Client: How does a nanobody grip a surface where greasy side chains sit among charged ones and exposed backbone? Any polar group it buries loses water and needs a new partner. My target is a DUF4376 domain-containing protein: MYAINGAGFRAISEASDLQAGEVLSLEFPEHLIGPPTTLEGMKLAAKARATQLRWECETGGVSIGDVQVGSTTEDQNRISSVLAAAGLGTVEQVDFKANSGWVTLTLAEIRGIAAAISAHVQACFTAERAHHEAIDAIGNIEELQAYDVAAGWPA

My starting nanobody, numbered sequentially rather than by an antibody scheme, is: EVQVVESGGGLVQPGGSLRLSCAASGFTFSSKNEIIAWYRQAPGNQHERVAIIFPDGSIEYPDSVKGRFTISRDNAKNTGYLQMNSLKSEDTAVYYCARIYLPEHGYGHLVYWGQGTQVTVSS

Co-folded model of the target and the binder:
Amino acid sequence: MYAINGAGFRAISEASDLQAGEVLSLEFPEHLIGPPTTLEGMKLAAKARATQLRWECETGGVSIGDVQVGSTTEDQNRISSVLAAAGLGTVEQVDFKANSGWVTLTLAEIRGIAAAISAHVQACFTAERAHHEAIDAIGNIEELQAYDVAAGWPA
Amino acid sequence: EVQVVESGGGLVQPGGSLRLSCAASGFTFSSKNEIIAWYRQAPGNQHERVAIIFPDGSIEYPDSVKGRFTISRDNAKNTGYLQMNSLKSEDTAVYYCARIYLPEHGYGHLVYWGQGTQVTVSS
Repeated sequence: MYAINGAGFRAISEASDLQAGEVLSLEFPEHLIGPPTTLEGMKLAAKARATQLRWECETGGVSIGDVQVGSTTEDQNRISSVLAAAGLGTVEQVDFKANSGWVTLTLAEIRGIAAAISAHVQACFTAERAHHEAIDAIGNIEELQAYDVAAGWPA
Repeated sequence: EVQVVESGGGLVQPGGSLRLSCAASGFTFSSKNEIIAWYRQAPGNQHERVAIIFPDGSIEYPDSVKGRFTISRDNAKNTGYLQMNSLKSEDTAVYYCARIYLPEHGYGHLVYWGQGTQVTVSS
């Protein structure tokens, strides 16, 4: 069975796996693939590729100076939890496992990392939106075939 | 870059057989999340799906080809196949392979189409 939203579809095992904004489909959602030779079908494929690239960019980590910091959904949630604890005065510094190794961070450094991750995530979504809008504006197959959906993503 | 190439089309007499291939190159995705489908389009008609194989190995055919067409895949060669037997004149069409990837993480899906291969069934 499948979960469908405005970005496309994903496979799910149970109806309880649906998230907010998703619609259940018991059958393969063939209408989301599009015909192979029409402009509309090729646009659907290009937009789905942009959405996948956004996910890879969003979760692929962010460089802050010489340190590579993870940006998975779990990493984002951990940073949010640490900031909440800091607001309560229960945390003064944190040990973090970065992709480049272990670091110990002050509250100021943690706030800086949280800001950098948030900016990176927003830049990824901004790039996805720009790709979707650009693809929608394309008027013919030749122009769409030349469109580089891999360009313009945050580093 | 990802490329999908169909091959194996041609001219065949009614009752004959052809085997189409759908080779993919230019990336490595987990085959656990790949769907392979074959479509065809005759002049003046809309696309018709003639076979689909899901990651779990389940397969579907429309009644028009059931019992005559067989879809398979060889993951080591990154290639899907469509064996077409007992061909009829109404099977004449351009045949397209779709490689559909459902990412293990994230949202959405990726679709890669081949250029098509002509199958003509004529005496």

Consultant: Every structure and binding effect we discuss is computed, not measured. Your nanobody is the first incumbent, the best design so far. It has no reliable pose, so its contacts are unknown.

Client: Step one is L102M+G108L, in the third binding loop, CDR3. Would binding suffer?

Consultant: Yes, it is predicted to. The chains still find no dependable arrangement, so contacts cannot say why.

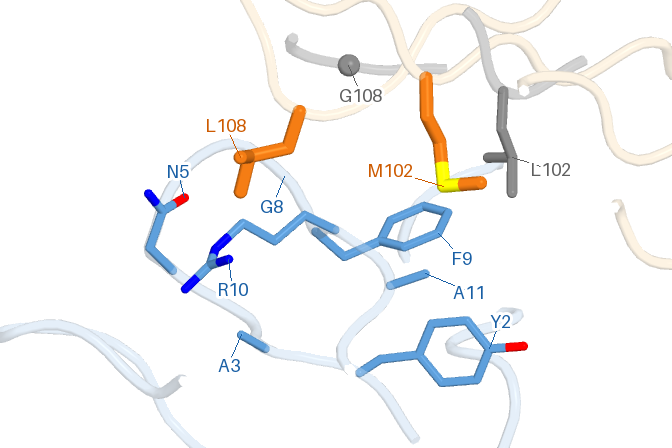
L102M+G108L, with old side chains gray, new ones orange and target residues, including Y2, F9 and R10, blue. Only one of the repeated predictions is pictured each time, with dashes for its possible hydrogen bonds; only those that persist from model to model count as bonds in the text.

Client: Tell me whether L102F, replacing that same unplaced leucine, leaves binding better or worse.

Consultant: Neither; predicted binding is about equal. The aromatic ring brings no clear pose, and the incumbent stays.

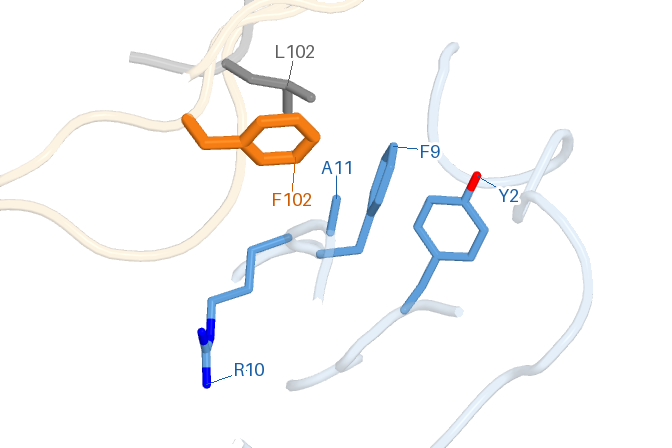
L102F with target Y2, F9, R10 and A11.

Client: How does I100D+L110F, at two CDR3 positions without known partners, change affinity?

Consultant: It probably lowers it, by prediction. Burying an aspartate could be costly, but no trustworthy structure supports that guess.

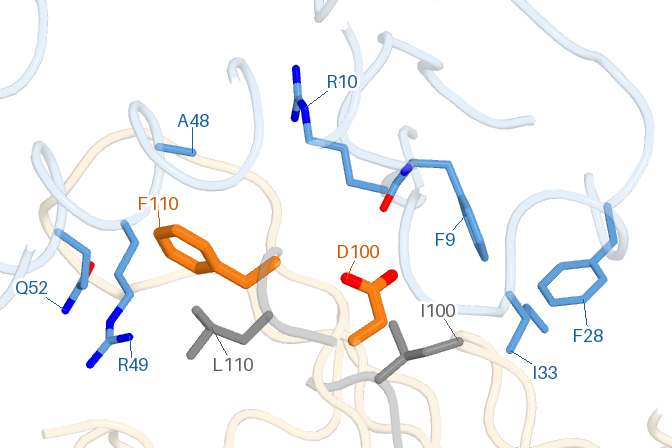
I100D+L110F with target residues including F28, I33, A48 and Q52.

Client: If Y107W+Y112N replaces two CDR3 tyrosines, contacts unknown, does binding suffer?

Consultant: No, it is expected to hold steady. Placement remains uncertain, and neither edit is kept.

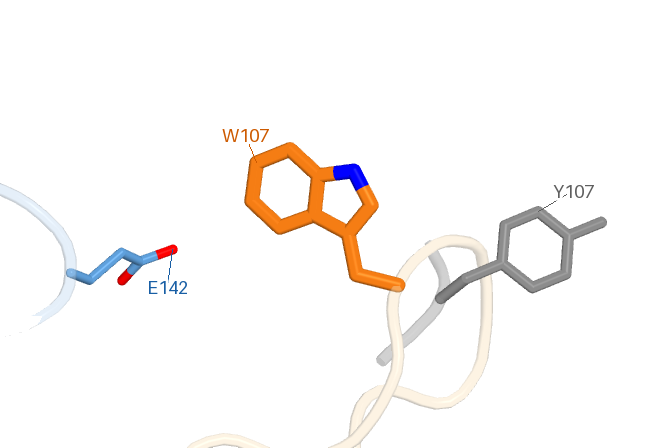
Y107W with target E142, the old binder laid onto the new pose.

Client: Is binding better or worse with P103K+Y112P, in the same unplaced loop?

Consultant: Worse, as modelled. Removing one proline and adding another may disturb the loop's shape, though no pose confirms it.

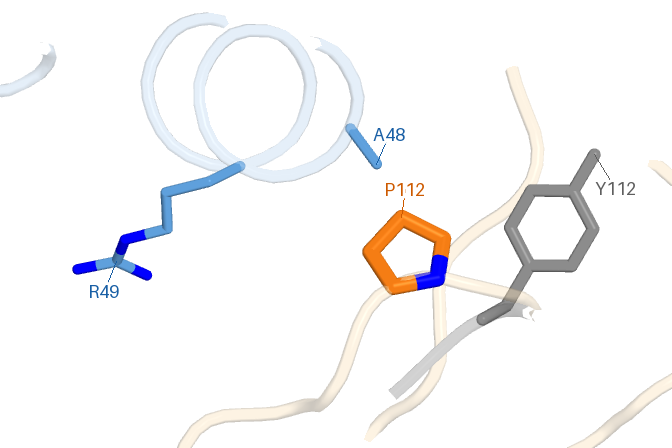
Y112P with target A48 and R49, the old binder laid onto the new pose.

Client: What does H105V+H109I, making both CDR3 histidines aliphatic, do to affinity?

Consultant: It probably lowers computed affinity. Contacts are unresolved before and after, so neither edit can be singled out.

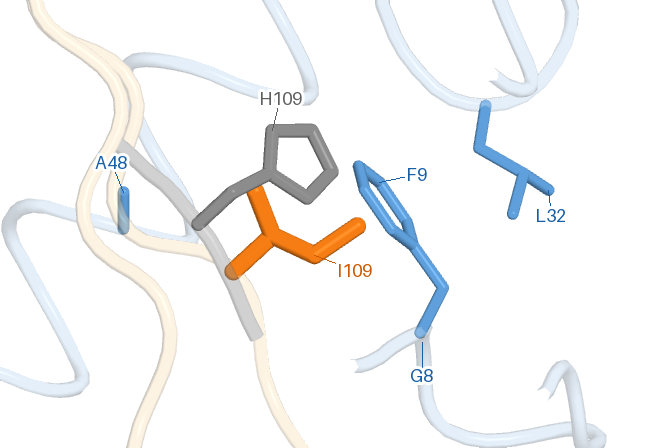
H109I with target G8, F9, L32 and A48.

Client: Would binding suffer with I35M+Y112E, a flexible side chain in CDR1 plus an acid in CDR3?

Consultant: No, it is predicted to hold steady. Neither position has identifiable partners in either design, and the incumbent stays.

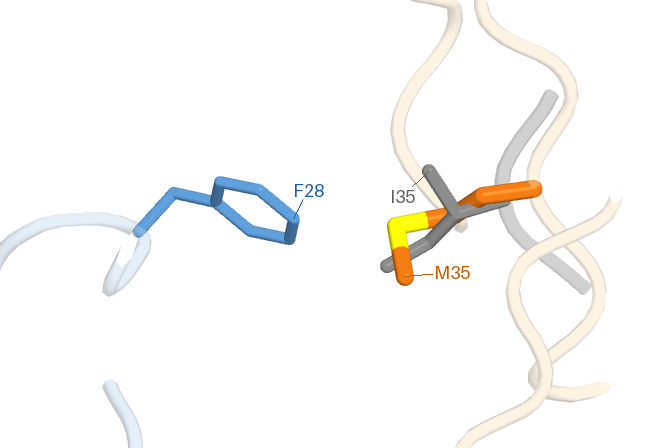
I35M with target F28.

Client: Is H109Y+Y112F, which keeps rings at both CDR3 positions, better or worse?

Consultant: Modelled binding is worse. With no settled pose for either design, the cause is unclear.

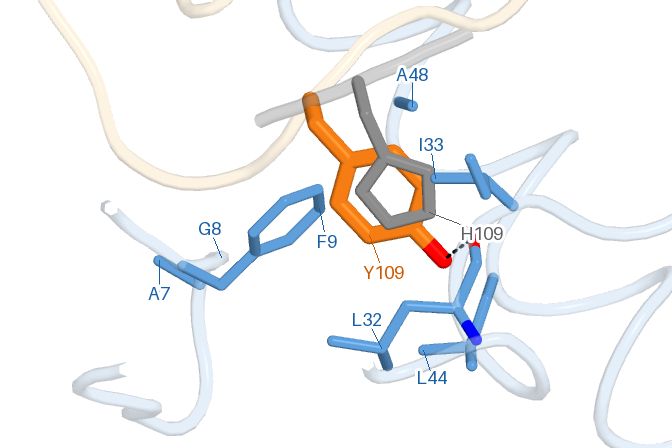
H109Y with target residues including F9, L32 and L44.

Client: How does F54V+H109W, shrinking a CDR2 residue and enlarging a CDR3 one, change affinity?

Consultant: The prediction is a likely drop. Lost surface or crowding could be responsible, but old and new contacts are both unknown.

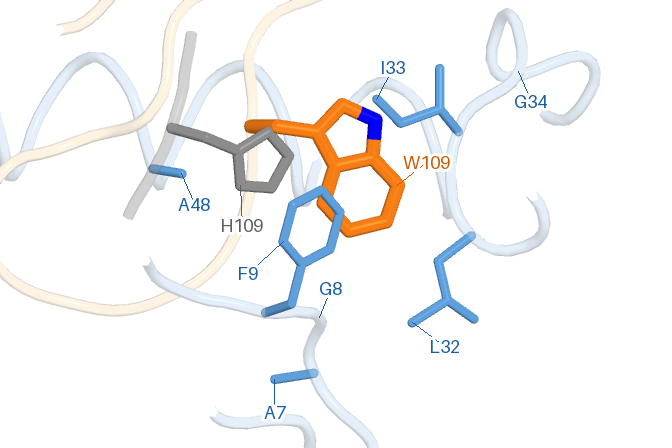
H109W with target residues including F9, L32 and I33.

Client: Would binding suffer if L102Y+V111M replaced two unplaced aliphatic residues in CDR3?

Consultant: Yes, it is expected to. No credible interface emerges to explain that.

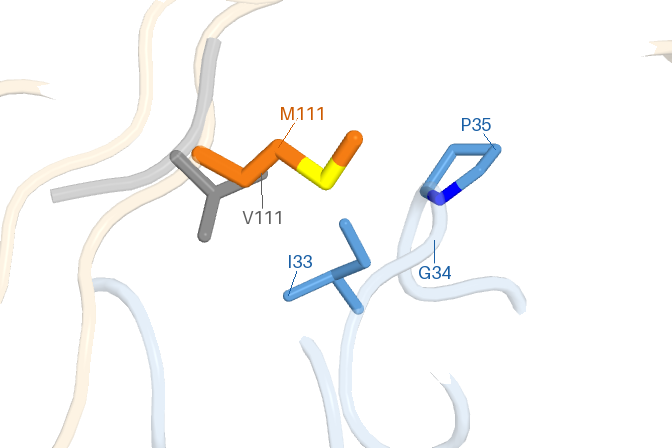
V111M with target I33, G34 and P35.

Client: Tell me whether I52Y+G108E, adding a ring to CDR2 and a charge to CDR3, is better or worse.

Consultant: Worse, in computed binding. Both add bulk that may fit poorly, although neither design is reliably placed.

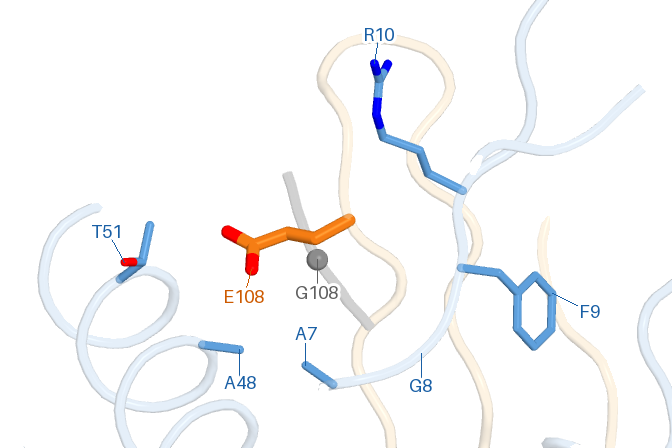
G108E with target residues including F9, R10, A48 and T51.

Client: How does L102V+H109F, at CDR3 positions still lacking known partners, change affinity?

Consultant: It probably lowers predicted affinity, with no firm contacts to interpret. The starting sequence remains the incumbent.

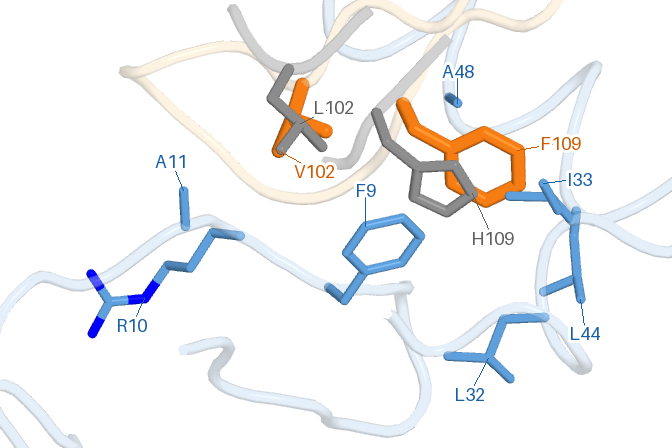
L102V+H109F with target residues including F9, A11 and L32.

Client: If L102V+Y107P replaces the unplaced leucine and tyrosine in CDR3, does binding suffer?

Consultant: No, it is actually predicted to improve, and this becomes the incumbent. A credible pose appears: binder V102 rests against target strand residues Y2, F9, R10 and A11, while binder P107 meets T51 and W55 on a target helix. Proline may stiffen the loop into a shape that fits. Valine also appeared in the losing pair just before, so it guarantees nothing, and neither edit is tested alone.

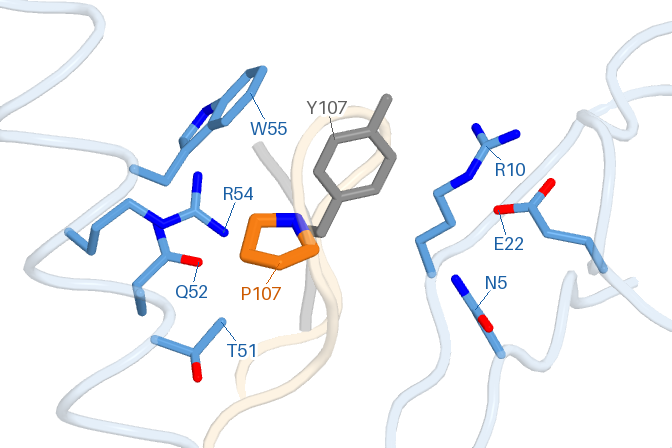
Y107P with target residues including N5, R10, T51 and W55.

Client: In that pose, CDR3's H109 lies against target G8 and F9, pairs backbones with F9, and hydrogen-bonds to the main chain of target F9 and L32. Is H109L better or worse?

Consultant: Far worse in predicted binding. The pose is no longer reliable, and H109 stays. Leucine offers greasy surface, but its side chain cannot hydrogen-bond, so it probably leaves target backbone groups unsatisfied. Isoleucine, tyrosine, tryptophan and phenylalanine here all belonged to losing pairs, which fits a need for histidine's particular size and polarity.

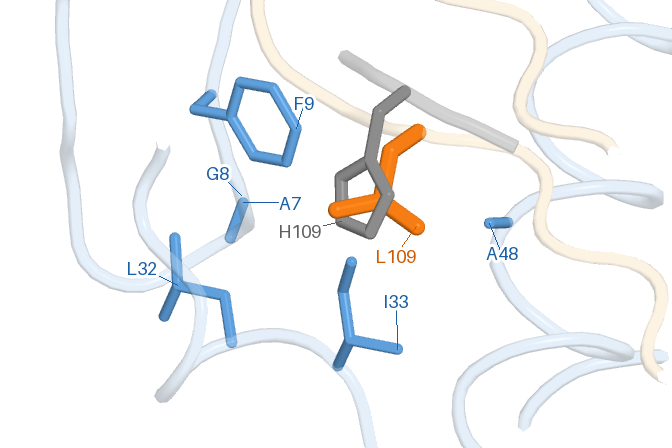
H109L with target residues including G8, F9 and L32.

Client: Y112, at the end of CDR3, only grazes target R49. How does Y112D change affinity?

Consultant: It probably raises computed affinity, and the edit is kept. D112 makes no lasting contact here, so direct contacts don't explain the gain. Elsewhere, binder Y39 meets target I33, binder H47 hydrogen-bonds to that residue's backbone, and binder I100 reaches target F28. Binder I35 and V111 lose target F28 and I33, respectively. Attraction toward the arginine may help the binder resettle, though glutamate here, paired with I35M in the starting design, brought no gain.

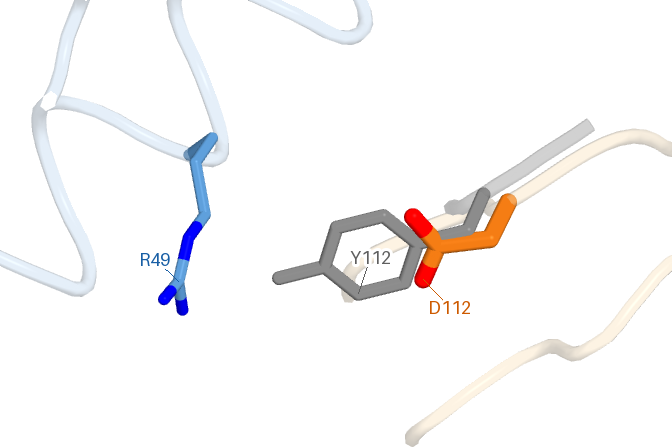
Y112D with target R49.

Client: In CDR3, G106 just brushes target R10 and W55, and G108 skims target F9 and Q52. Would binding suffer with G106I+G108N?

Consultant: No, modelled binding improves, and both edits join the incumbent. Binder I106 covers target T51 and W55. Binder N108 pairs backbones with target F9, hydrogen-bonds to the backbone of target A48, and sits against A48 and T51.

The neighbours adjust. Binder P107 leaves target T51 and W55 and gains N5, binder H105 reaches target W55, binder I35 regains target F28, and binder H109 loses target G8. Replacing the glycines plausibly fills space and reduces flexibility, but the credit belongs to the pair.

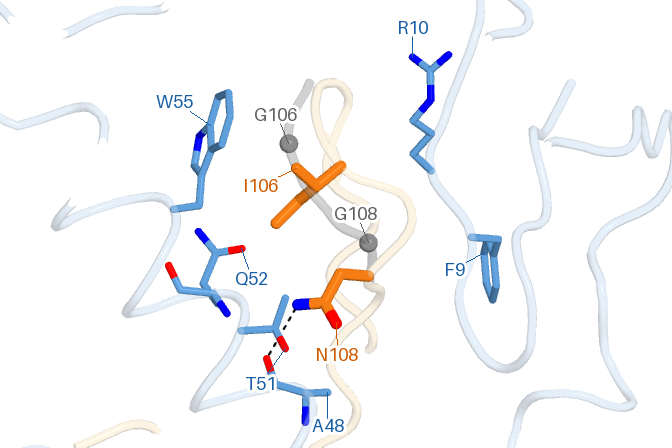
G106I+G108N with target F9, R10, A48, T51, Q52 and W55.

Client: Which design comes out best overall?

Consultant: The one carrying L102V+G106I+Y107P+G108N+Y112D. It is predicted to bind far better than the start, with moderate confidence in its interface: EVQVVESGGGLVQPGGSLRLSCAASGFTFSSKNEIIAWYRQAPGNQHERVAIIFPDGSIEYPDSVKGRFTISRDNAKNTGYLQMNSLKSEDTAVYYCARIYVPEHIPNHLVDWGQGTQVTVSS

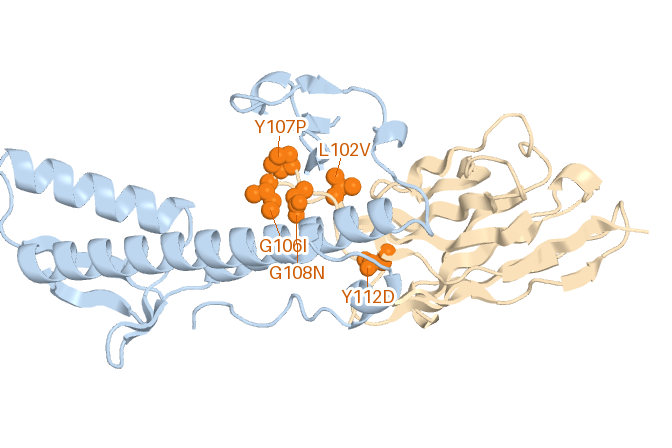
The whole final complex, target pale blue and binder pale orange, with side chains that differ from the start as orange spheres.

Client: So what does this target want from a binder?

Consultant: The predictions favor a CDR3 that satisfies exposed target backbone. Binder P107, N108 and H109 make main-chain hydrogen bonds with target F9, as binder P103 does with target A11. Histidine at 109, which also bonds to the backbone of target L32, is the clearest side-chain preference.

Around those bonds, they favor compact nonpolar side chains: valine at 102 and proline at 107 against the strands, isoleucine at 106 and leucine at 110 against the helix. A small polar asparagine at 108 links the two surfaces. Aspartate suits 112, which in the final model forms a salt bridge with target R49, although binder R99 puts a like charge nearby.

Unchanged residues complete the modelled interface. The binder's hydrophobic I35, I52, F54 and I100 gather around target F28, its framework aromatics Y39 and W113 cover target I33, and its own R49 pairs with target E30.

Above all, the predictions argue against a purely greasy replacement at 109. More tentatively, since the evidence comes from paired edits, they discourage larger rings there, charge at 100 or 108, and shrinking binder F54.